# Varying a minibinder against a DUF6883 domain

The target was a bacterial DUF6883 domain-containing protein.

Target sequence: MILPRSAEAVIDLTKLCDYCLNSEHPRGKHKARVFESSIGMTADHAEELSALILDGIRLGECYAGVEDMYGIRYFVDFTLHFREAAAEIRTAWIVRKSEGFPRLTTCYLK

Starting binder: NFFFSKEERRQFRRMLRELRTRVIEMRRQGKSMDDIYEEINRLQKKHGISQEQDALIDDYLDYYSNIEEMIDSILEVLQ

This is the structural model for those sequences.
């Protein structure tokens, strides 16, 4: 399936630069290490990663996840191309009941 | 549940219950939030928590400043 309302998806850049790509974050550092070792991506590339994710989710394979009082969650998987490298990325999203559009919750290389 | 098998849910619940006990003690000892995050990492590794289960923890962390409340909310979803 395709992520519902993928054209309206929102990414908070601090989720990328301060968490997923942040080698100093106590939880995020494990994700950041894989981004750097696999495709050479670091926190300096947060804006580029955001753009690549917003493009990739348009056609990426979407899987429904946990639904609860906060909303419906989805994973979207695609091949992330950065410079001369490629890796499989999983992006995680929530469509909050109060919002109705997908908001990025996390991402990591598979 | 929808995404996790019955066995995966049991494994996740075991980790979360152990974490709840640890967080209570760590707070009494005056441990920082960074220390608690590292303990979450350690227990996830100990129990073999998947990347999908980790993503759910990441999601719930956005809603809770109190880790005990976060754990209880996830445990309710995993029933």
């Amino acid at each position: 399936m395709i992520l519902p309302r993928s054209a309206e998806a929102v990414i908070d850049l601090t989720k990328l630069c301060d968490y997923c790509l942040n080698s100093e974050h106590p939880r995020g550092k494990h994700k950041a290490r894989v981004f750097e070792s696999s495709i050479g991506m670091t926190a300096d590339h947060a804006e580029e990663l955001s753009a690549l994710i917003l493009d990739g989710i348009r056609l990426g394979e979407c899987y429904a996840g946990v639904e609860d009082m906060y909303g419906i969650r989805y994973f979207v998987d695609f091949t992330l191309h950065f410079r001369e490298a490629a890796a499989e990325i999983r992006t995680a999203w929530i469509v909050r009941k109060s919002e109705g559009f997908p908001r990025l919750t996390t991402c990591y290389l598979k | 549940n929808f995404f996790f098998s019955k066995e995966e849910r049991r494994q996740f619940r075991r980790m979360l219950r152990e974490l709840r006990t640890r967080v209570i003690e760590m707070r009494r000892q005056g441990k920082s939030m960074d220390d608690i995050y590292e303990e979450i990492n350690r227990l996830q590794k100990k129990h073999g928590i998947s990347q999908e289960q980790d993503a759910l923890i990441d999601d719930y962390l956005d809603y809770y400043s109190n880790i005990e409340e976060m754990i209880d909310s996830i445990l309710e979803v995993l029933q």

All structures and outcomes here are model predictions, untested by experiment.

## 1. L56→Y

With L56→Y, predicted binding deteriorated sharply against the starting design. This leucine, on the binder's third helix, had rested against target V66 and R73. Tyrosine kept only the R73 contact, suggesting that its large ring suited the site less well than a compact aliphatic group. The edit was dropped.

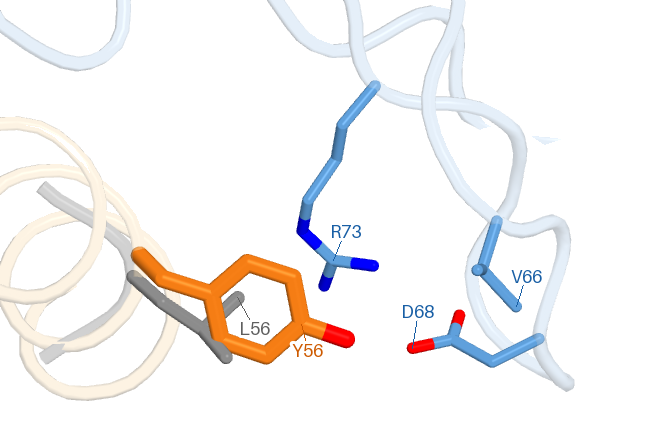
L56→Y beside target V66, D68 and R73, with the old side chain gray, the new one orange and target residues blue. Dashes in these pictures mark polar contacts in a single prediction; only those that persist from model to model count as bonds in the text.

## 2. D54→R + D62→E

In the model, D54→R + D62→E looked like a major downgrade and was discarded. Binder E62 preserved the salt bridge to target K15, but R54 lost those to target R27 and K31, and binder N41 and Q44 lost hydrogen bonds. Placing a positive charge beside two basic residues was the likelier cause, although neither edit was tried alone.

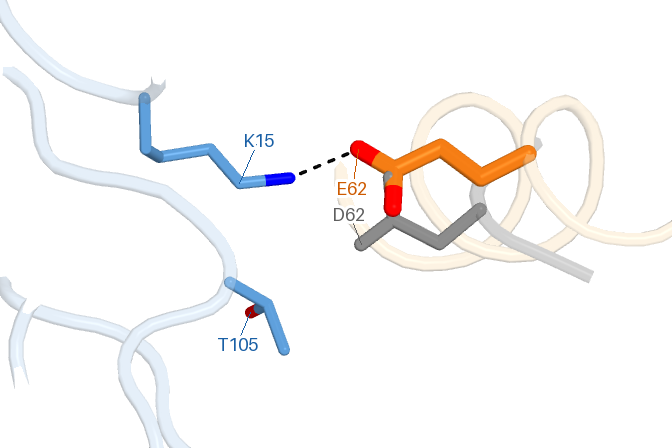
D62→E with target K15 and T105.

## 3. D34→S + Y63→E

D34→S + Y63→E weakened predicted affinity and was set aside. On the binder's second helix, S34 only grazed target P26, against which the aspartate had packed. Binder E63 formed a salt bridge with target R96 but gave up tyrosine's packing on that residue and on target Y70. The new charge pair apparently could not offset the lost packing.

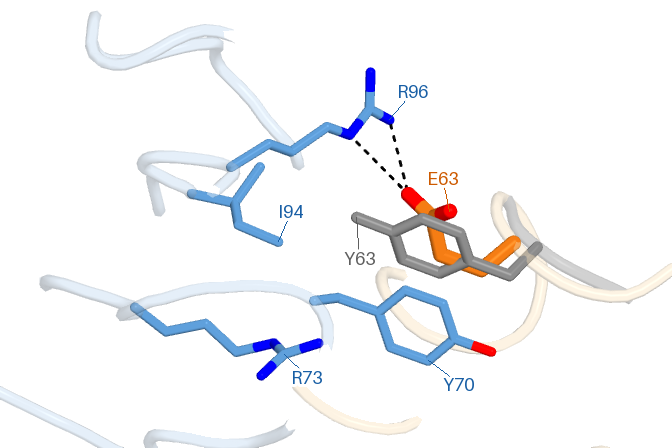
Y63→E near target Y70, R73, I94 and R96.

## 4. F2→A + L56→D

With F2→A + L56→D, computed binding fell steeply, and the mutant was rejected. It could not be placed reliably on the target. Binder F2 had made no consistent contact, so suspicion fell on putting a charge where leucine had met the nonpolar target V66, though the pair left this unproven.

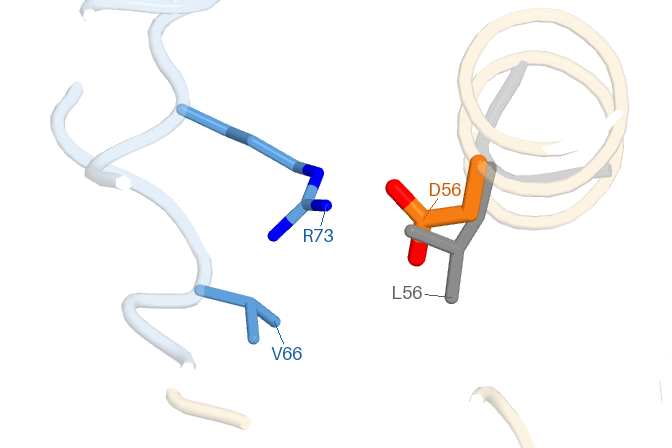
L56→D with target V66 and R73.

## 5. E52→F + Y60→Q

E52→F + Y60→Q was modelled as a severe downgrade and was not kept. Binder E52 had touched target F75 and paired with R90, while binder Y60 had hydrogen-bonded to target D68 and packed against Y70. With no dependable pose for the mutant, the damage could not be traced to either site.

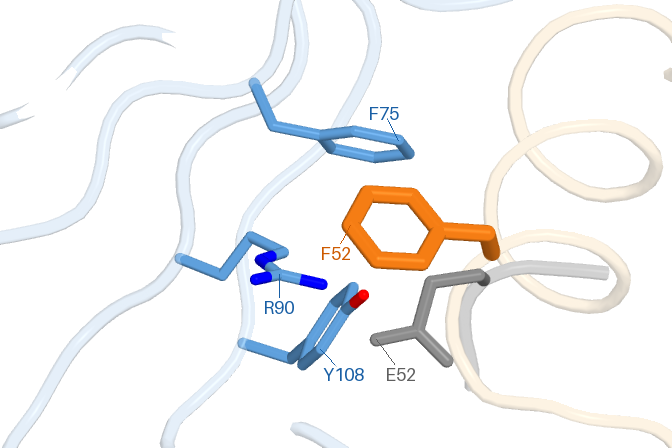
E52→F, laid onto the earlier design's pose, with target F75, R90 and Y108.

## 6. Y37→L + Y63→H

Y37→L + Y63→H improved predicted affinity and became the best design so far. Binder L37 covered target P26 and R27, as tyrosine had. Binder H63 retained the contact with target Y70 while releasing R96. Smaller side chains may have fitted more comfortably, but no new contact explained the gain, and neither edit could be credited separately.

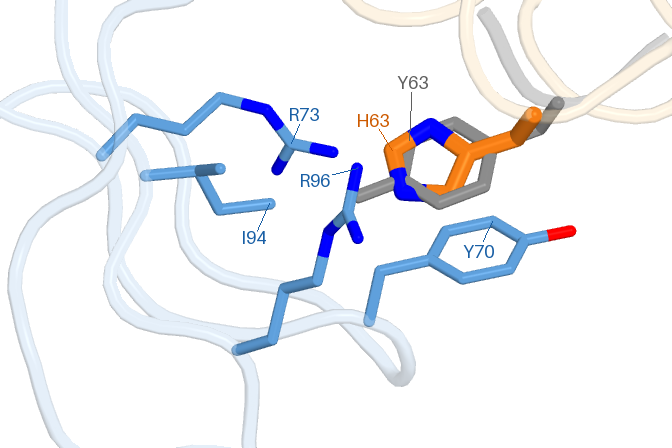
Y63→H near target Y70, R73, I94 and R96.

## 7. L37→I + Q44→R

With L37→I + Q44→R, predicted binding dropped far below the best design so far, which was retained. Binder I37 still reached target P26 and R27. Binder R44, however, lost glutamine's hydrogen bond to R27, and binder D58 parted from target T106. Repulsion between the arginines was plausible, though isoleucine's branching may also have mattered.

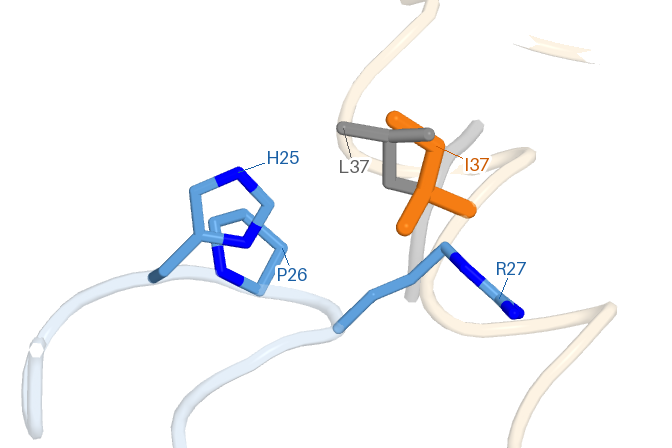
L37→I against target H25, P26 and R27.

## 8. D58→E

The computed result for D58→E was essentially a draw, so aspartate stayed. On the binder's third helix, D58 had bridged target R27 and K31 and hydrogen-bonded to Y19 and T106. The longer glutamate kept R27 and Y19, trading the other two for a salt bridge to K15. This basic patch seemed able to accommodate either acid.

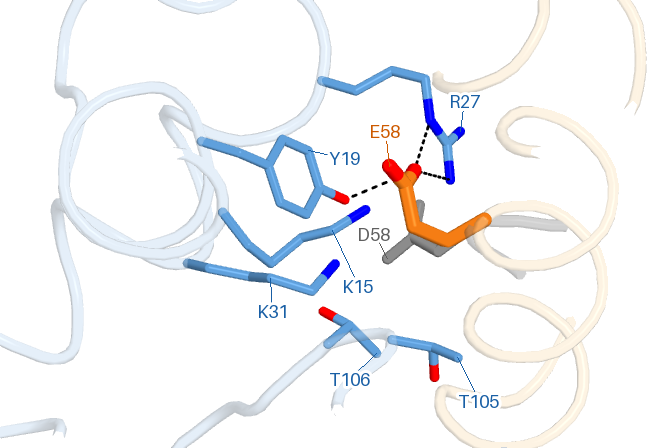
D58→E among target K15, Y19, R27, K31, T105 and T106.

## 9. Q51→I + D58→T

Q51→I + D58→T greatly weakened predicted affinity and was abandoned. Binder I51 still lay against target Y108. Binder T58 touched target Y19 and hydrogen-bonded to R27, but lost both salt bridges and the hydrogen bonds to Y19 and T106. Given that glutamate had been tolerated, the missing negative charge was the leading suspect.

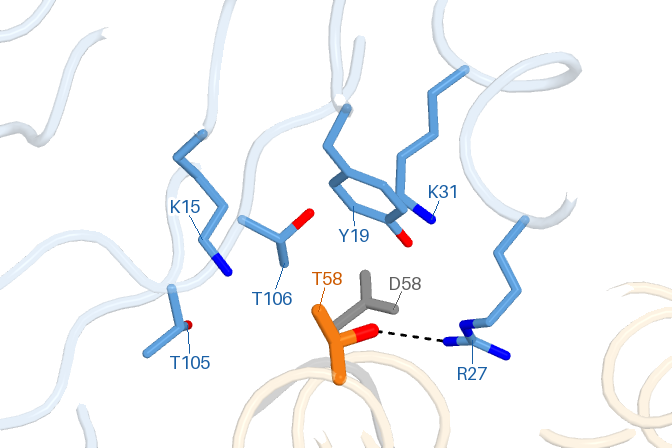
D58→T among target K15, Y19, R27, K31, T105 and T106.

## 10. E52→A

With E52→A, predicted binding held steady, and the edit was not adopted. Alanine kept the binder's contact with target F75 while giving up the salt bridge to R90. That bridge therefore seemed dispensable, perhaps because pairing the charges barely repaid the cost of removing their surrounding water.

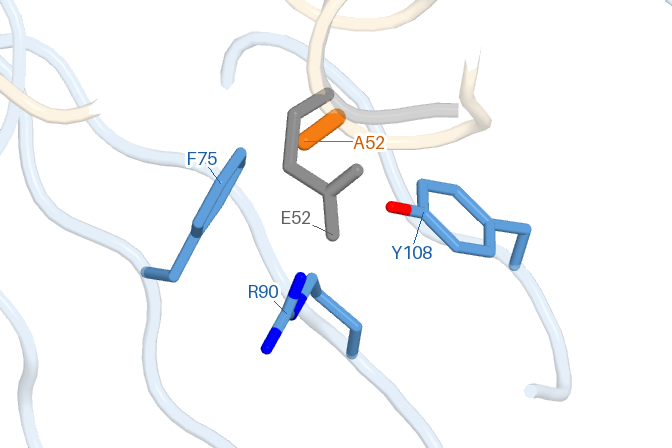
E52→A with target F75, R90 and Y108.

## 11. I40→M

I40→M looked like an upgrade in the model and was carried forward. Isoleucine, on the binder's second helix, had scarcely reached target R27, whereas methionine packed against it. Neighbouring binder N41 also switched a hydrogen bond from R27 to target H30. The longer, flexible side chain probably supplied a better nonpolar surface for the arginine to lie on.

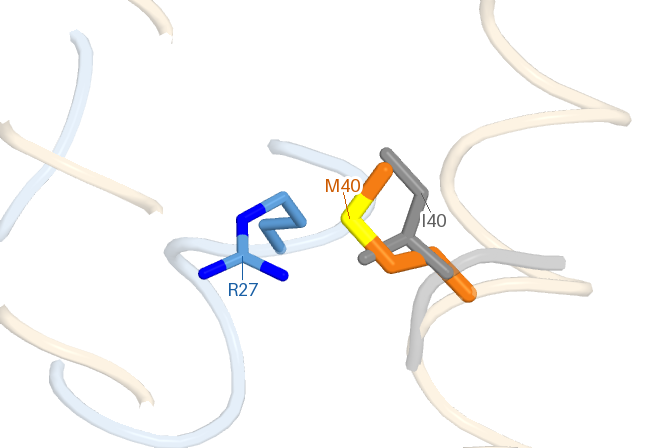
I40→M beside target R27.

## 12. F3→V + E52→K

F3→V + E52→K lowered predicted affinity relative to the best design so far and was discarded. Valine in the binder's N-terminal loop lost phenylalanine's contact with target F75. Binder K52 still touched F75 but could not pair with target R90. Since alanine had been tolerated at 52, the lost aromatic packing or the added positive charge seemed more important than the missing bridge.

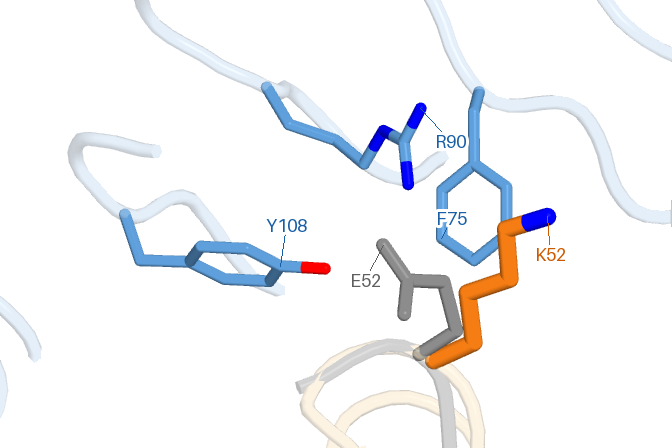
E52→K with target F75, R90 and Y108.

## 13. D59→S

With D59→S, computed binding was about unchanged, and the mutant was not taken forward. On the binder's third helix, serine replaced the salt bridge to target R73 with a hydrogen bond and still packed on R73 and T105. Binder Y60 gained contact with R73 too. A small polar group apparently sufficed.

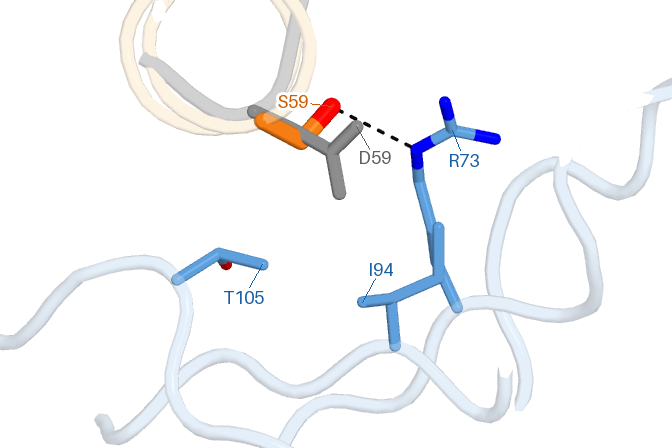
D59→S near target R73, I94 and T105.

## 14. Q51→G

Q51→G made little difference in the model, so glutamine remained. Glycine lost the side-chain packing against target Y108 but preserved the binder's backbone hydrogen bond to it. This suggested that the backbone did the useful work here, and cast further suspicion on D58→T in mutant 9.

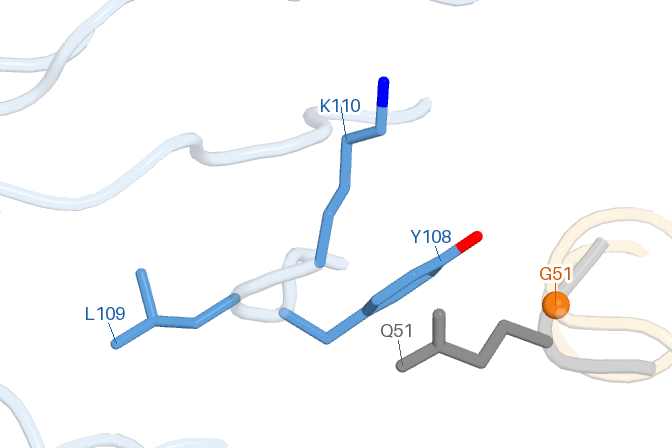
Q51→G beside target Y108, L109 and K110.

## 15. D59→S + I74→L

D59→S + I74→L raised predicted affinity and became the best design so far. Binder S59 made the same contacts as in mutant 13, where it had been neutral. The gain thus pointed to I74→L, alone or in combination with serine. Neither residue at 74, on the binder's fourth helix, touched the target consistently, so an effect on the binder's own packing was possible but unproven.

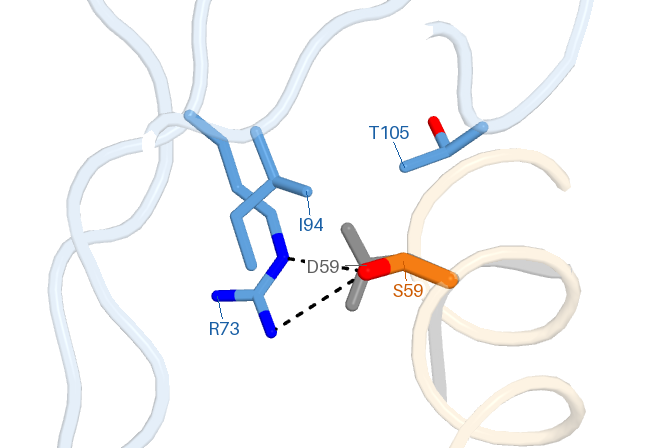
D59→S near target R73, I94 and T105.

## 16. D34→N

With D34→N, predicted binding stayed level, and aspartate was retained. Asparagine, similar in shape but uncharged, maintained the binder's packing against target P26. Reaching the proline seemed to matter more than carrying a charge.

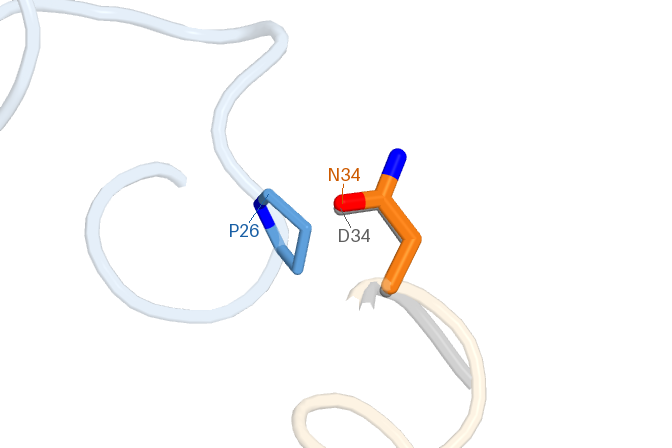
D34→N against target P26.

## 17. L37→V

L37→V was a modelled downgrade and was rejected. Valine still touched target P26 and R27, but binder D34 and E38 both lost their packing on P26. The shorter, β-branched residue may have changed how the second helix sat against this target loop.

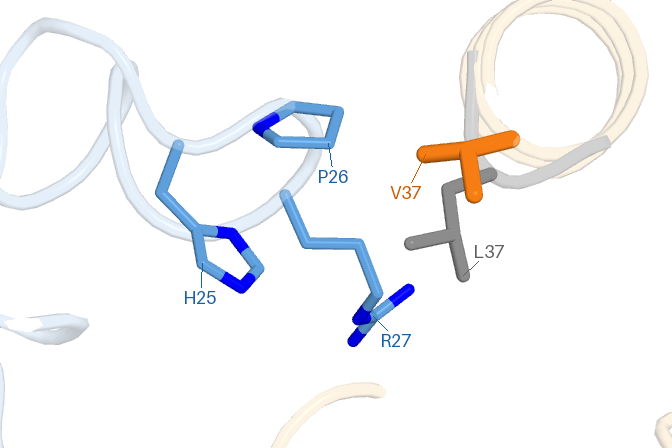
L37→V against target H25, P26 and R27.

## 18. M40→W

M40→W sharply weakened predicted affinity, so methionine stayed. Despite its size, the binder's tryptophan made only glancing contact with target R27. The rigid ring probably could not settle where methionine had. Together with the isoleucine result, this suggested that the site rewarded flexible reach over bulk.

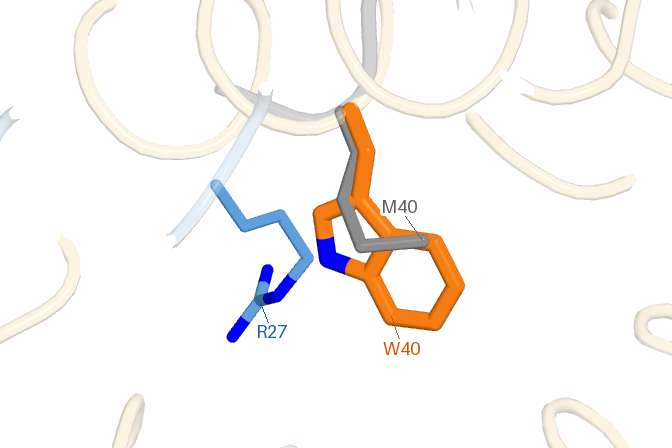
M40→W beside target R27.

## The final design and the target's preferences

The best design overall was mutant 15, which carried Y37→L, I40→M, D59→S, Y63→H and I74→L. Its predicted binding was far better than that of the starting design, and its interface was modelled with confidence.

Final binder: NFFFSKEERRQFRRMLRELRTRVIEMRRQGKSMDDILEEMNRLQKKHGISQEQDALIDSYLDHYSNIEEMIDSLLEVLQ

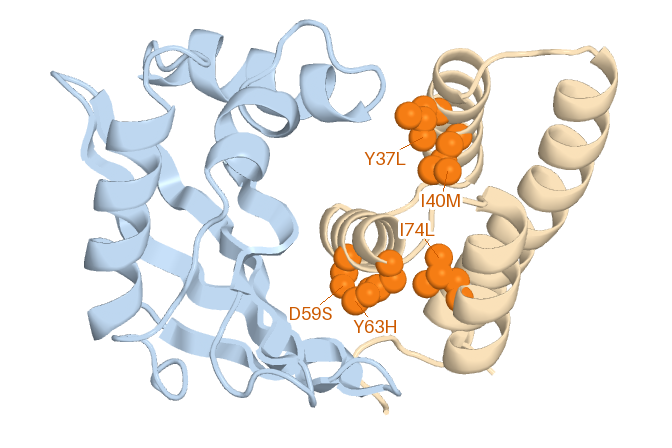
The final complex, with the target pale blue, the binder pale orange and the side chains changed from the start shown as orange spheres.

The predictions favored a binder that surrounded target R27 and its neighbours. Acids at binder positions 54 and 58 paired with target R27 and K31, with either aspartate or glutamate serving at 58, while binder D62 met target K15. Leucine at 37 and methionine at 40 provided nonpolar packing, and binder N41 and Q44 supplied hydrogen bonds.

Elsewhere, the favored design set leucine at 56 against target V66 and R73, and rings at binder positions 3, 60 and 63 against target F75 or Y70, although those rings were never varied alone. Leucine at 74 appeared to help indirectly. Positions 34, 51, 52 and 59 were more forgiving, accepting asparagine, glycine, alanine and serine, respectively.

The clearest things to avoid, according to the predictions, were bulky aromatics at 40 or 56 and valine at 37. Paired edits also argued, less directly, against removing the charge at 58, putting an acid at 56, or bringing positive charge to 44, 52 or 54, where it would face the target's arginines.